# Reading the interface of a minibinder against a DUF7674 protein

The target was a DUF7674 domain-containing protein from Chitinophagaceae, possibly one domain of a longer chain.

Target sequence: MITRYEVPVLLKATIPDLQQTCMPAKASLEIYVAMNSFTDLTRHAVEDHNMNLAKRCFTLAEKLYREGDSLVKLLIENCFVYSFSLFMPKDRHEMLIVESMIPASLYNLYVKQVSASGC

Starting binder: QDSRDDLFRRYFLSFLERVLSADDEPDDEEIKRLRKKAKKLQKLYFKFLKSGKSVEEFEKLFKEIQYQ

This 68-residue minibinder laid two helices against a mostly helical site. From the first, Phe8, Phe12, Leu13, Leu16 and Leu20 covered a patch that included the target's Tyr32, Leu71, Leu74, Asn78 and Tyr82. The second ran alongside, from the target's Ser70 to its Gln113, mixing polar and nonpolar contacts. All structures and binding effects described here were predicted by computation, not measured in experiments.

## Round 1: R35P

The binder's Arg35, in the second helix, lay against the target's Leu74 and formed a salt bridge with its Glu77. The R35P variant, built from the starting design, was predicted to be a far weaker binder. No reliable pose emerged. Proline cannot form the salt bridge and lacks a backbone amide hydrogen, so it probably disrupted the helix too.

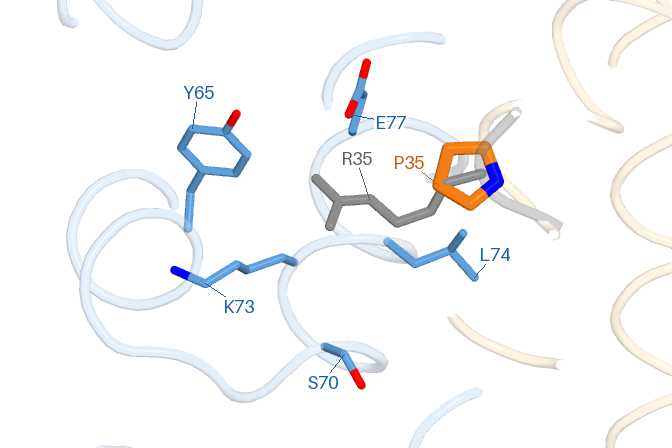
R35P near the target's Leu74 and Glu77, with the old side chain gray, the new one orange and target residues blue. Only one of the repeated predictions is pictured each time, with dashes for its possible hydrogen bonds; a bond that most other predictions lack is treated as absent in the text.

## Round 2: F8K

Phe8, in the binder's first helix, rested on the target's Tyr82. Predicted affinity following F8K turned out lower. The lysine found no lasting contact, although the binder's Phe12 now reached Tyr82. A flexible, charged side chain was probably a poor partner for that aromatic ring.

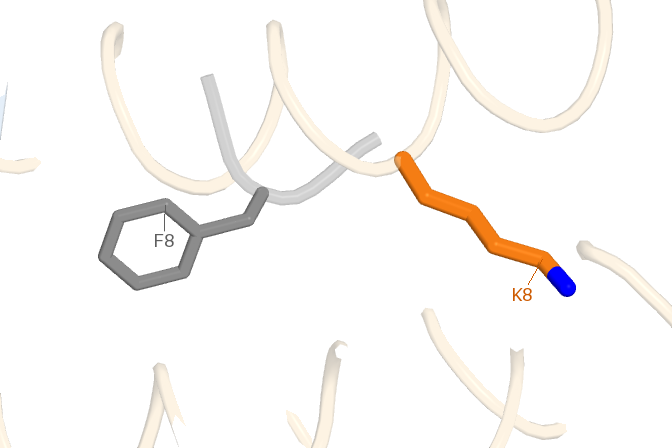
F8K, with the old binder laid onto the new pose and no target residue close enough to draw.

## Round 3: Q42R

Consider Q42R, at a second-helix glutamine that hydrogen-bonded to the target's Asn78 and touched its Gln113. The replacement improved predicted binding and was carried forward in the best design so far. Arginine kept both contacts and added the target's Tyr82, while the binder's Phe12 gained the target's Tyr32, Leu75 and Cys79. Arginine's length and flat guanidinium group plausibly let it bond and pack at once.

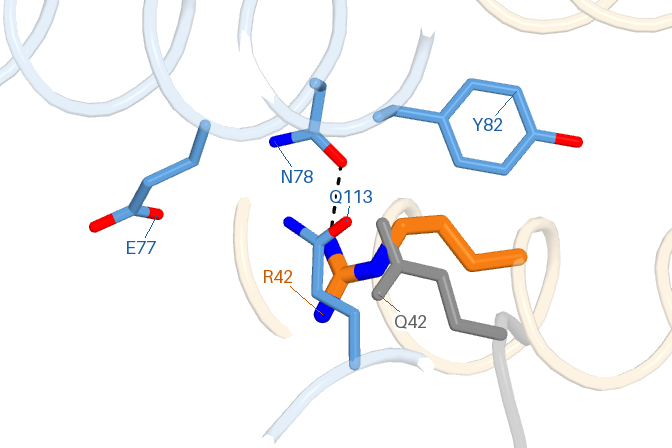
Q42R with the target's Asn78, Tyr82 and Gln113.

## Round 4: P26R

Pro26, in the loop between the binder's helices, only grazed the target's Arg4. Introducing P26R decreased predicted affinity. The new arginine was just as marginal a contact, and the binder's Phe12 lost the packing it had just gained. A looser loop or repulsion between the arginines may have contributed.

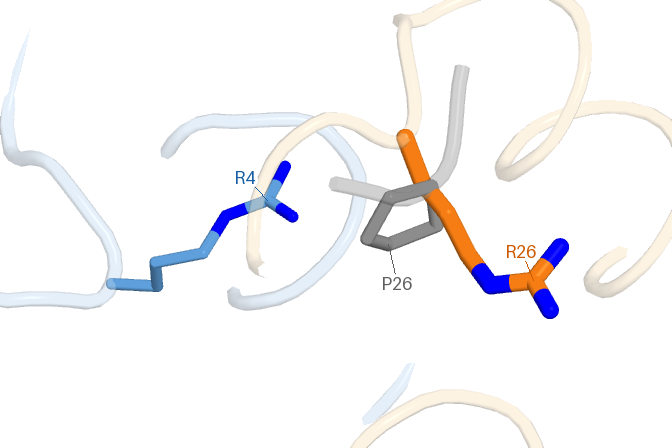
P26R beside the target's Arg4.

## Round 5: L20V+K43R

In the best design so far, Leu20 sat against the target's Leu29, and Lys43 brushed its Ala116. L20V+K43R appeared detrimental to predicted binding. Valine met the target's Tyr32 instead, and arginine remained peripheral. Shortening the leucine may have loosened the fit, but the two effects could not be separated.

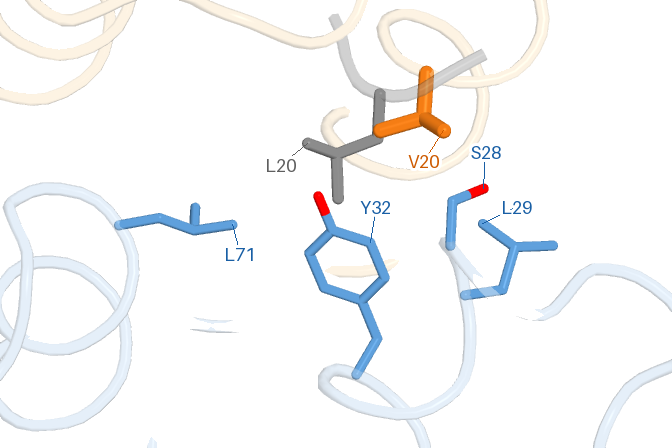
L20V with the target's Leu29, Tyr32 and Leu71.

## Round 6: F46H

The binder's Phe46, in the second helix, was nestled among the target's Tyr82, Ser85, Gln113 and Val114. The F46H variant was modelled as a weaker binder than the best design so far. Histidine gave up that packing for a hydrogen bond to the Gln113 backbone, which apparently did not repay the loss of a broad nonpolar ring.

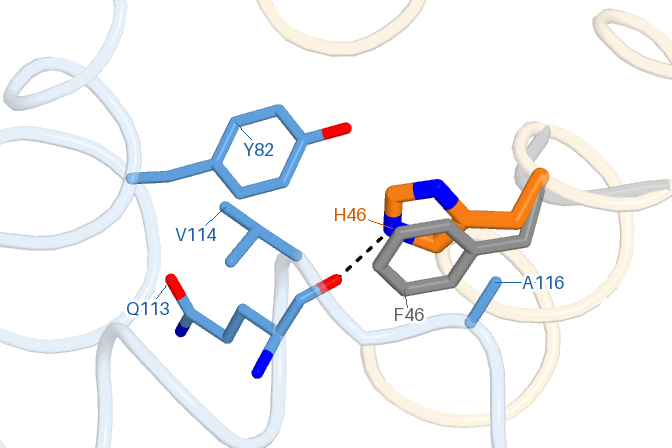
F46H near the target's Tyr82, Gln113 and Val114, with the old binder laid onto the new pose.

## Round 7: L34Y

Leu34, in the binder's second helix, leaned on the target's Leu74. Computed affinity following L34Y turned out much lower. Tyrosine hardly reached Leu74, and contacts along the first helix rearranged. The bulky ring probably could not occupy the space that suited leucine.

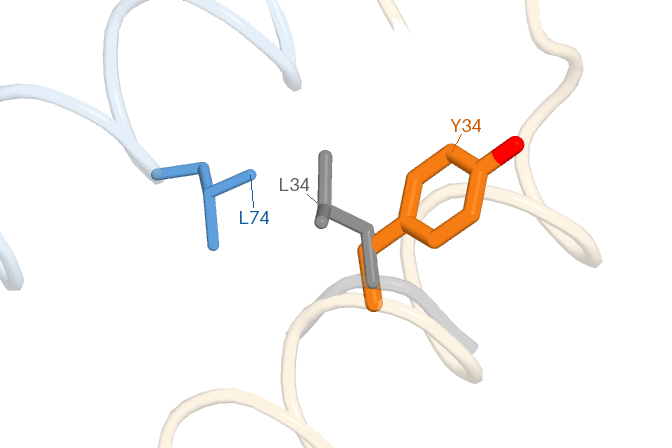
L34Y beside the target's Leu74.

## Round 8: D5E+F8N

Consider D5E+F8N, in which the binder's Asp5 had touched the target's Leu86, and Phe8 its Tyr82. The pair left predicted binding about the same and was not kept. The pose shifted, but both contacts survived, and Glu5 added a salt bridge to the target's Arg43, while the binder's Arg9 lost its bridge to the target's Asp40. Gains may have offset losses. In this setting at least, position 8 did not need a ring.

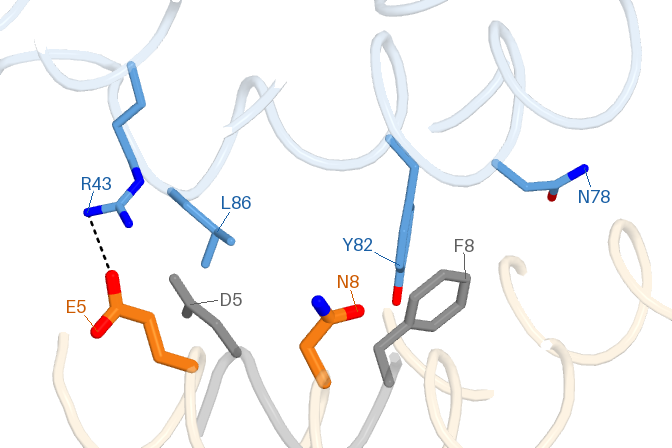
D5E+F8N with the target's Arg43, Tyr82 and Leu86.

## Round 9: I31L

The binder's Ile31, early in the second helix, contacted the target's Ser70 and Leu71. Introducing I31L left predicted affinity essentially unchanged, and isoleucine stayed. Leucine touched those residues and their neighbours only lightly, suggesting that similar size and hydrophobicity mattered more than exact shape.

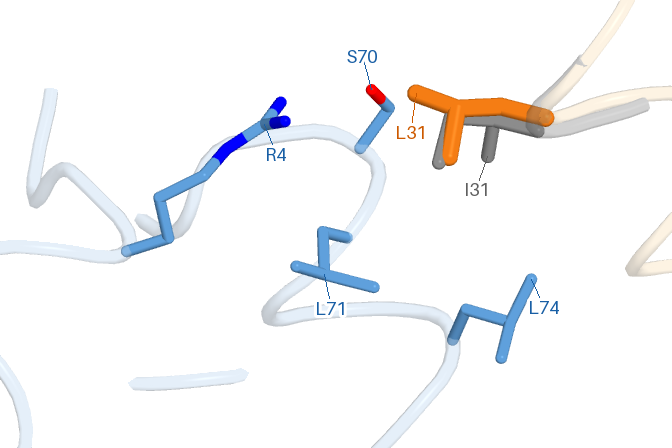
I31L with the target's Ser70, Leu71 and Leu74.

## Round 10: K43P

Lys43, within the binder's second helix, made only glancing contact with the target's Ala116. K43P appeared unfavorable for predicted binding. Proline likewise just skimmed the target's Ala116 and Ser117. With so little direct contact at stake, the likelier cause was helix distortion next to the binder's Arg42.

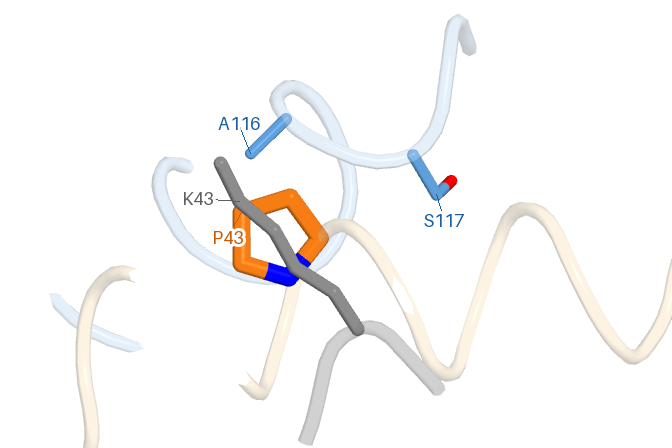
K43P near the target's Ala116 and Ser117.

## Round 11: P26A+R35S

The binder's Pro26 lay at the fringe of the target's Arg4, while Arg35 engaged its Leu74 and Glu77. Against the best design so far, the P26A+R35S variant was predicted to be the weaker binder. The pose moved and Ala26 made a backbone hydrogen bond to Arg4, but serine scarcely met Leu74 and formed no salt bridge. That loss was a plausible cause, though it was not isolated.

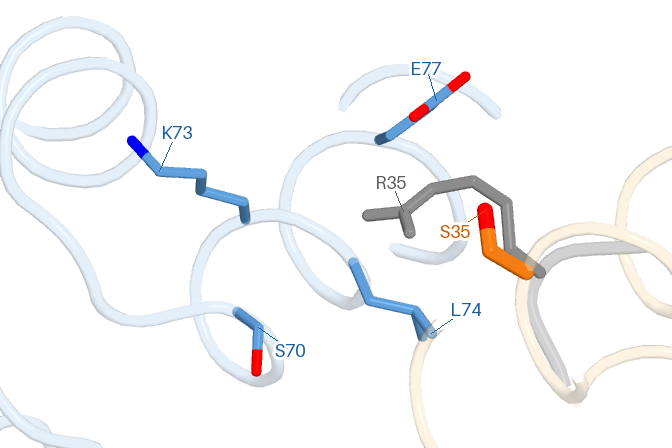
R35S near the target's Leu74 and Glu77.

## Round 12: E25R

Glu25, in the binder's loop, formed a salt bridge with the target's Arg4 and both hydrogen-bonded to and lay against its Tyr5. Modelled affinity following E25R turned out lower. Only a faint touch on Tyr5 remained. Reversing the charge probably turned attraction to Arg4 into repulsion.

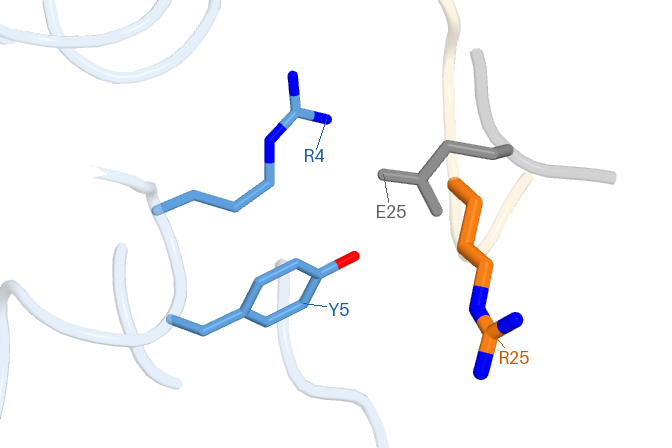
E25R with the target's Arg4 and Tyr5.

## Round 13: I31V+F46I

Consider I31V+F46I, at the binder's contacts with the target's Ser70 and Leu71 (Ile31) and with the patch around its Tyr82 and Gln113 (Phe46). Together they worsened predicted binding. Valine kept only Ser70, and the new isoleucine merely brushed the target's Gln113 and Ser117. Both side chains had shrunk, so either or both may have left space unfilled.

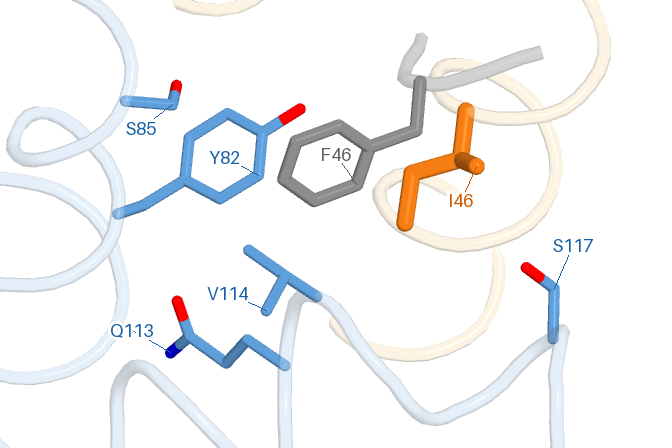
F46I near the target's Tyr82, Ser85, Gln113 and Ser117.

## Round 14: L20Y

Leu20, near the end of the binder's first helix, rested on the target's Leu29. Introducing L20Y made little difference to predicted affinity, and it was not adopted. Tyrosine lightly touched the target's Leu29 and Tyr32, so this position seemed to tolerate bulk. The binder's Phe12 lost packing here too, a warning that this recurring change could not by itself explain the setbacks elsewhere.

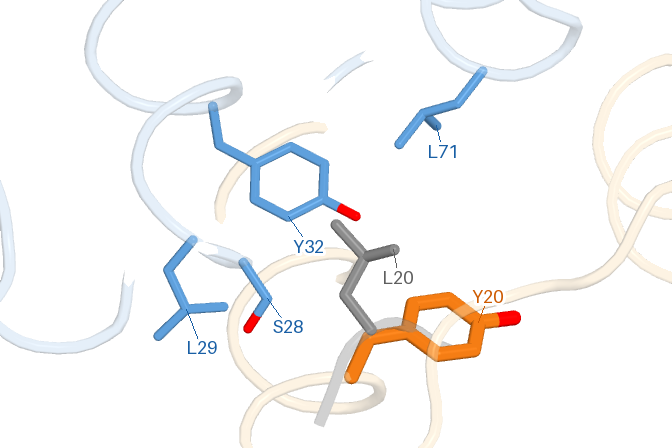
L20Y with the target's Leu29 and Tyr32.

## Round 15: L34R+K50R

The binder's Leu34 sat on the target's Leu74, whereas Lys50 had no consistent partner. L34R+K50R appeared harmful to predicted binding. Arg34 made little contact with Leu74, and Arg50 stayed unengaged. As with tyrosine, losing the fit between the leucines was the likelier cause, although the pairing left that unproven.

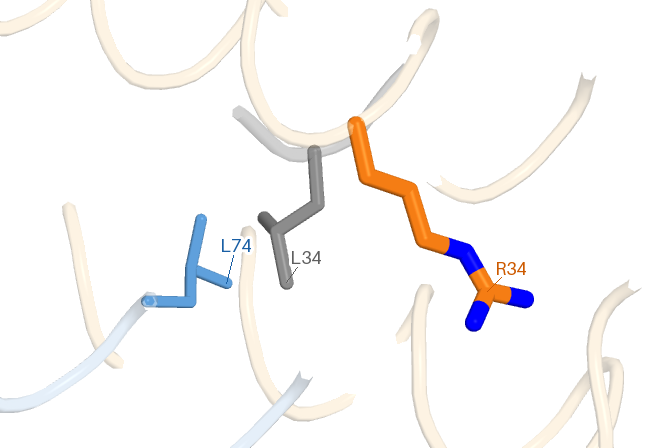
L34R beside the target's Leu74.

## Round 16: S21L+R35A

The binder's Ser21 grazed the target's Lys26 and Ser28, and Arg35 held its Leu74 and Glu77. The S21L+R35A variant was computed to bind more weakly than the best design so far. In a shifted pose, Leu21 gained the target's Leu29 and a backbone hydrogen bond to its Lys26, but alanine lost the salt bridge and most of the Leu74 contact. The new contacts apparently did not make up for the arginine.

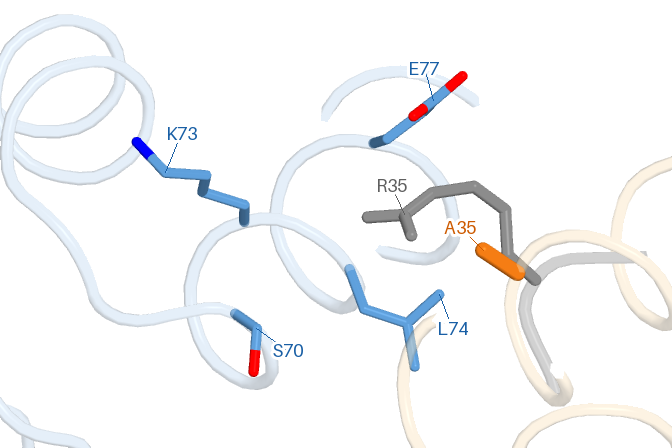
R35A near the target's Leu74 and Glu77.

## Round 17: D28E+Y45N

In the binder's second helix, Asp28 only brushed the target's Ser70, while Tyr45 lay against its Tyr82. Predicted affinity following D28E+Y45N turned out much higher, and both replacements joined Q42R in the best design so far.

Glu28 had no stable partner, but Asn45 hydrogen-bonded to Tyr82. Elsewhere, the binder's Arg4 bonded to the backbone of the target's Leu86, and the binder's Val19 met the target's Leu71 and made a backbone hydrogen bond to the target's Arg4. A smaller polar residue at 45 may have let the helices settle more closely, but neither replacement was tested alone.

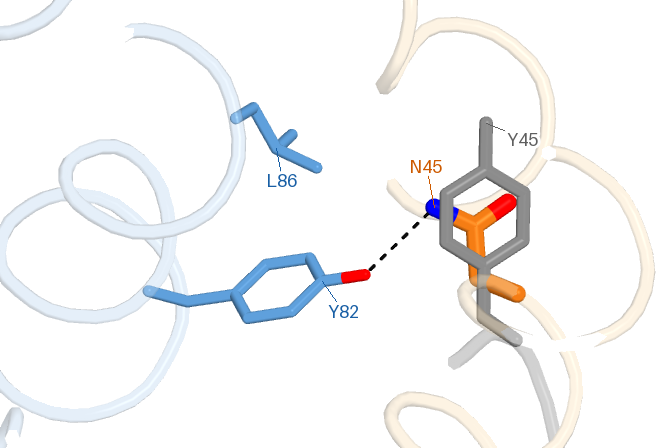
Y45N with the target's Tyr82 and Leu86.

## Round 18: R9H

Consider R9H, at a first-helix arginine that formed a salt bridge with the target's Asp40, lay against its Asn36 and made a backbone hydrogen bond to its Tyr32. The replacement worsened predicted binding. Histidine retained only a hydrogen bond to Tyr32, and the binder's Val19 lost its new contacts. Shorter and mostly uncharged, histidine probably could not pair with Asp40.

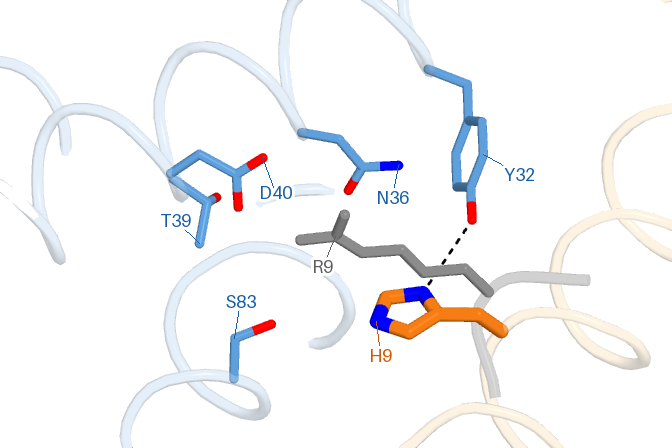
R9H with the target's Tyr32, Asn36 and Asp40.

## What this target wants from a binder

The best design overall carried D28E+Q42R+Y45N. It had a confidently modelled interface and was predicted to bind far better than the start.

Final binder: QDSRDDLFRRYFLSFLERVLSADDEPDEEEIKRLRKKAKKLRKLNFKFLKSGKSVEEFEKLFKEIQYQ

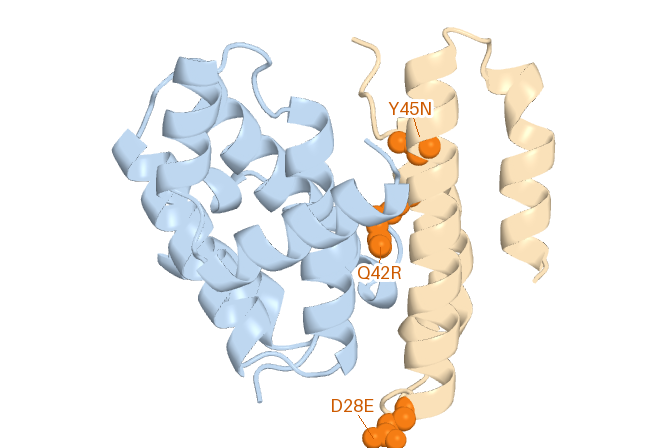
The whole final complex, with the target pale blue, the binder pale orange and side chains that differ from the start as orange spheres.

The predictions favored a nonpolar center. The binder's Phe12, never itself replaced, sat among the target's Tyr32, Leu74, Leu75, Asn78 and Cys79, with Leu13 and Leu16 also covering Tyr32. They favored leucine at binder position 34 against the target's Leu74, isoleucine or leucine at 31, and phenylalanine at 46 near the target's Tyr82 and Ser85.

Around that center, they favored arginines that could both pack and bond: at 9 for the target's Asp40, at 35 for its Leu74 and Glu77, and at 42 for its Asn78, Tyr82 and Gln113. Asparagine at 45, bonding to Tyr82, was favored in combination with glutamate at 28. Glutamate was preferred to arginine at 25, although it ended up near the target's like-charged Asp69.

The predictions argued against proline within the second helix, bulky or charged residues at 34, smaller side chains at 9, 35 and 46, lysine at 8 and arginine at 26.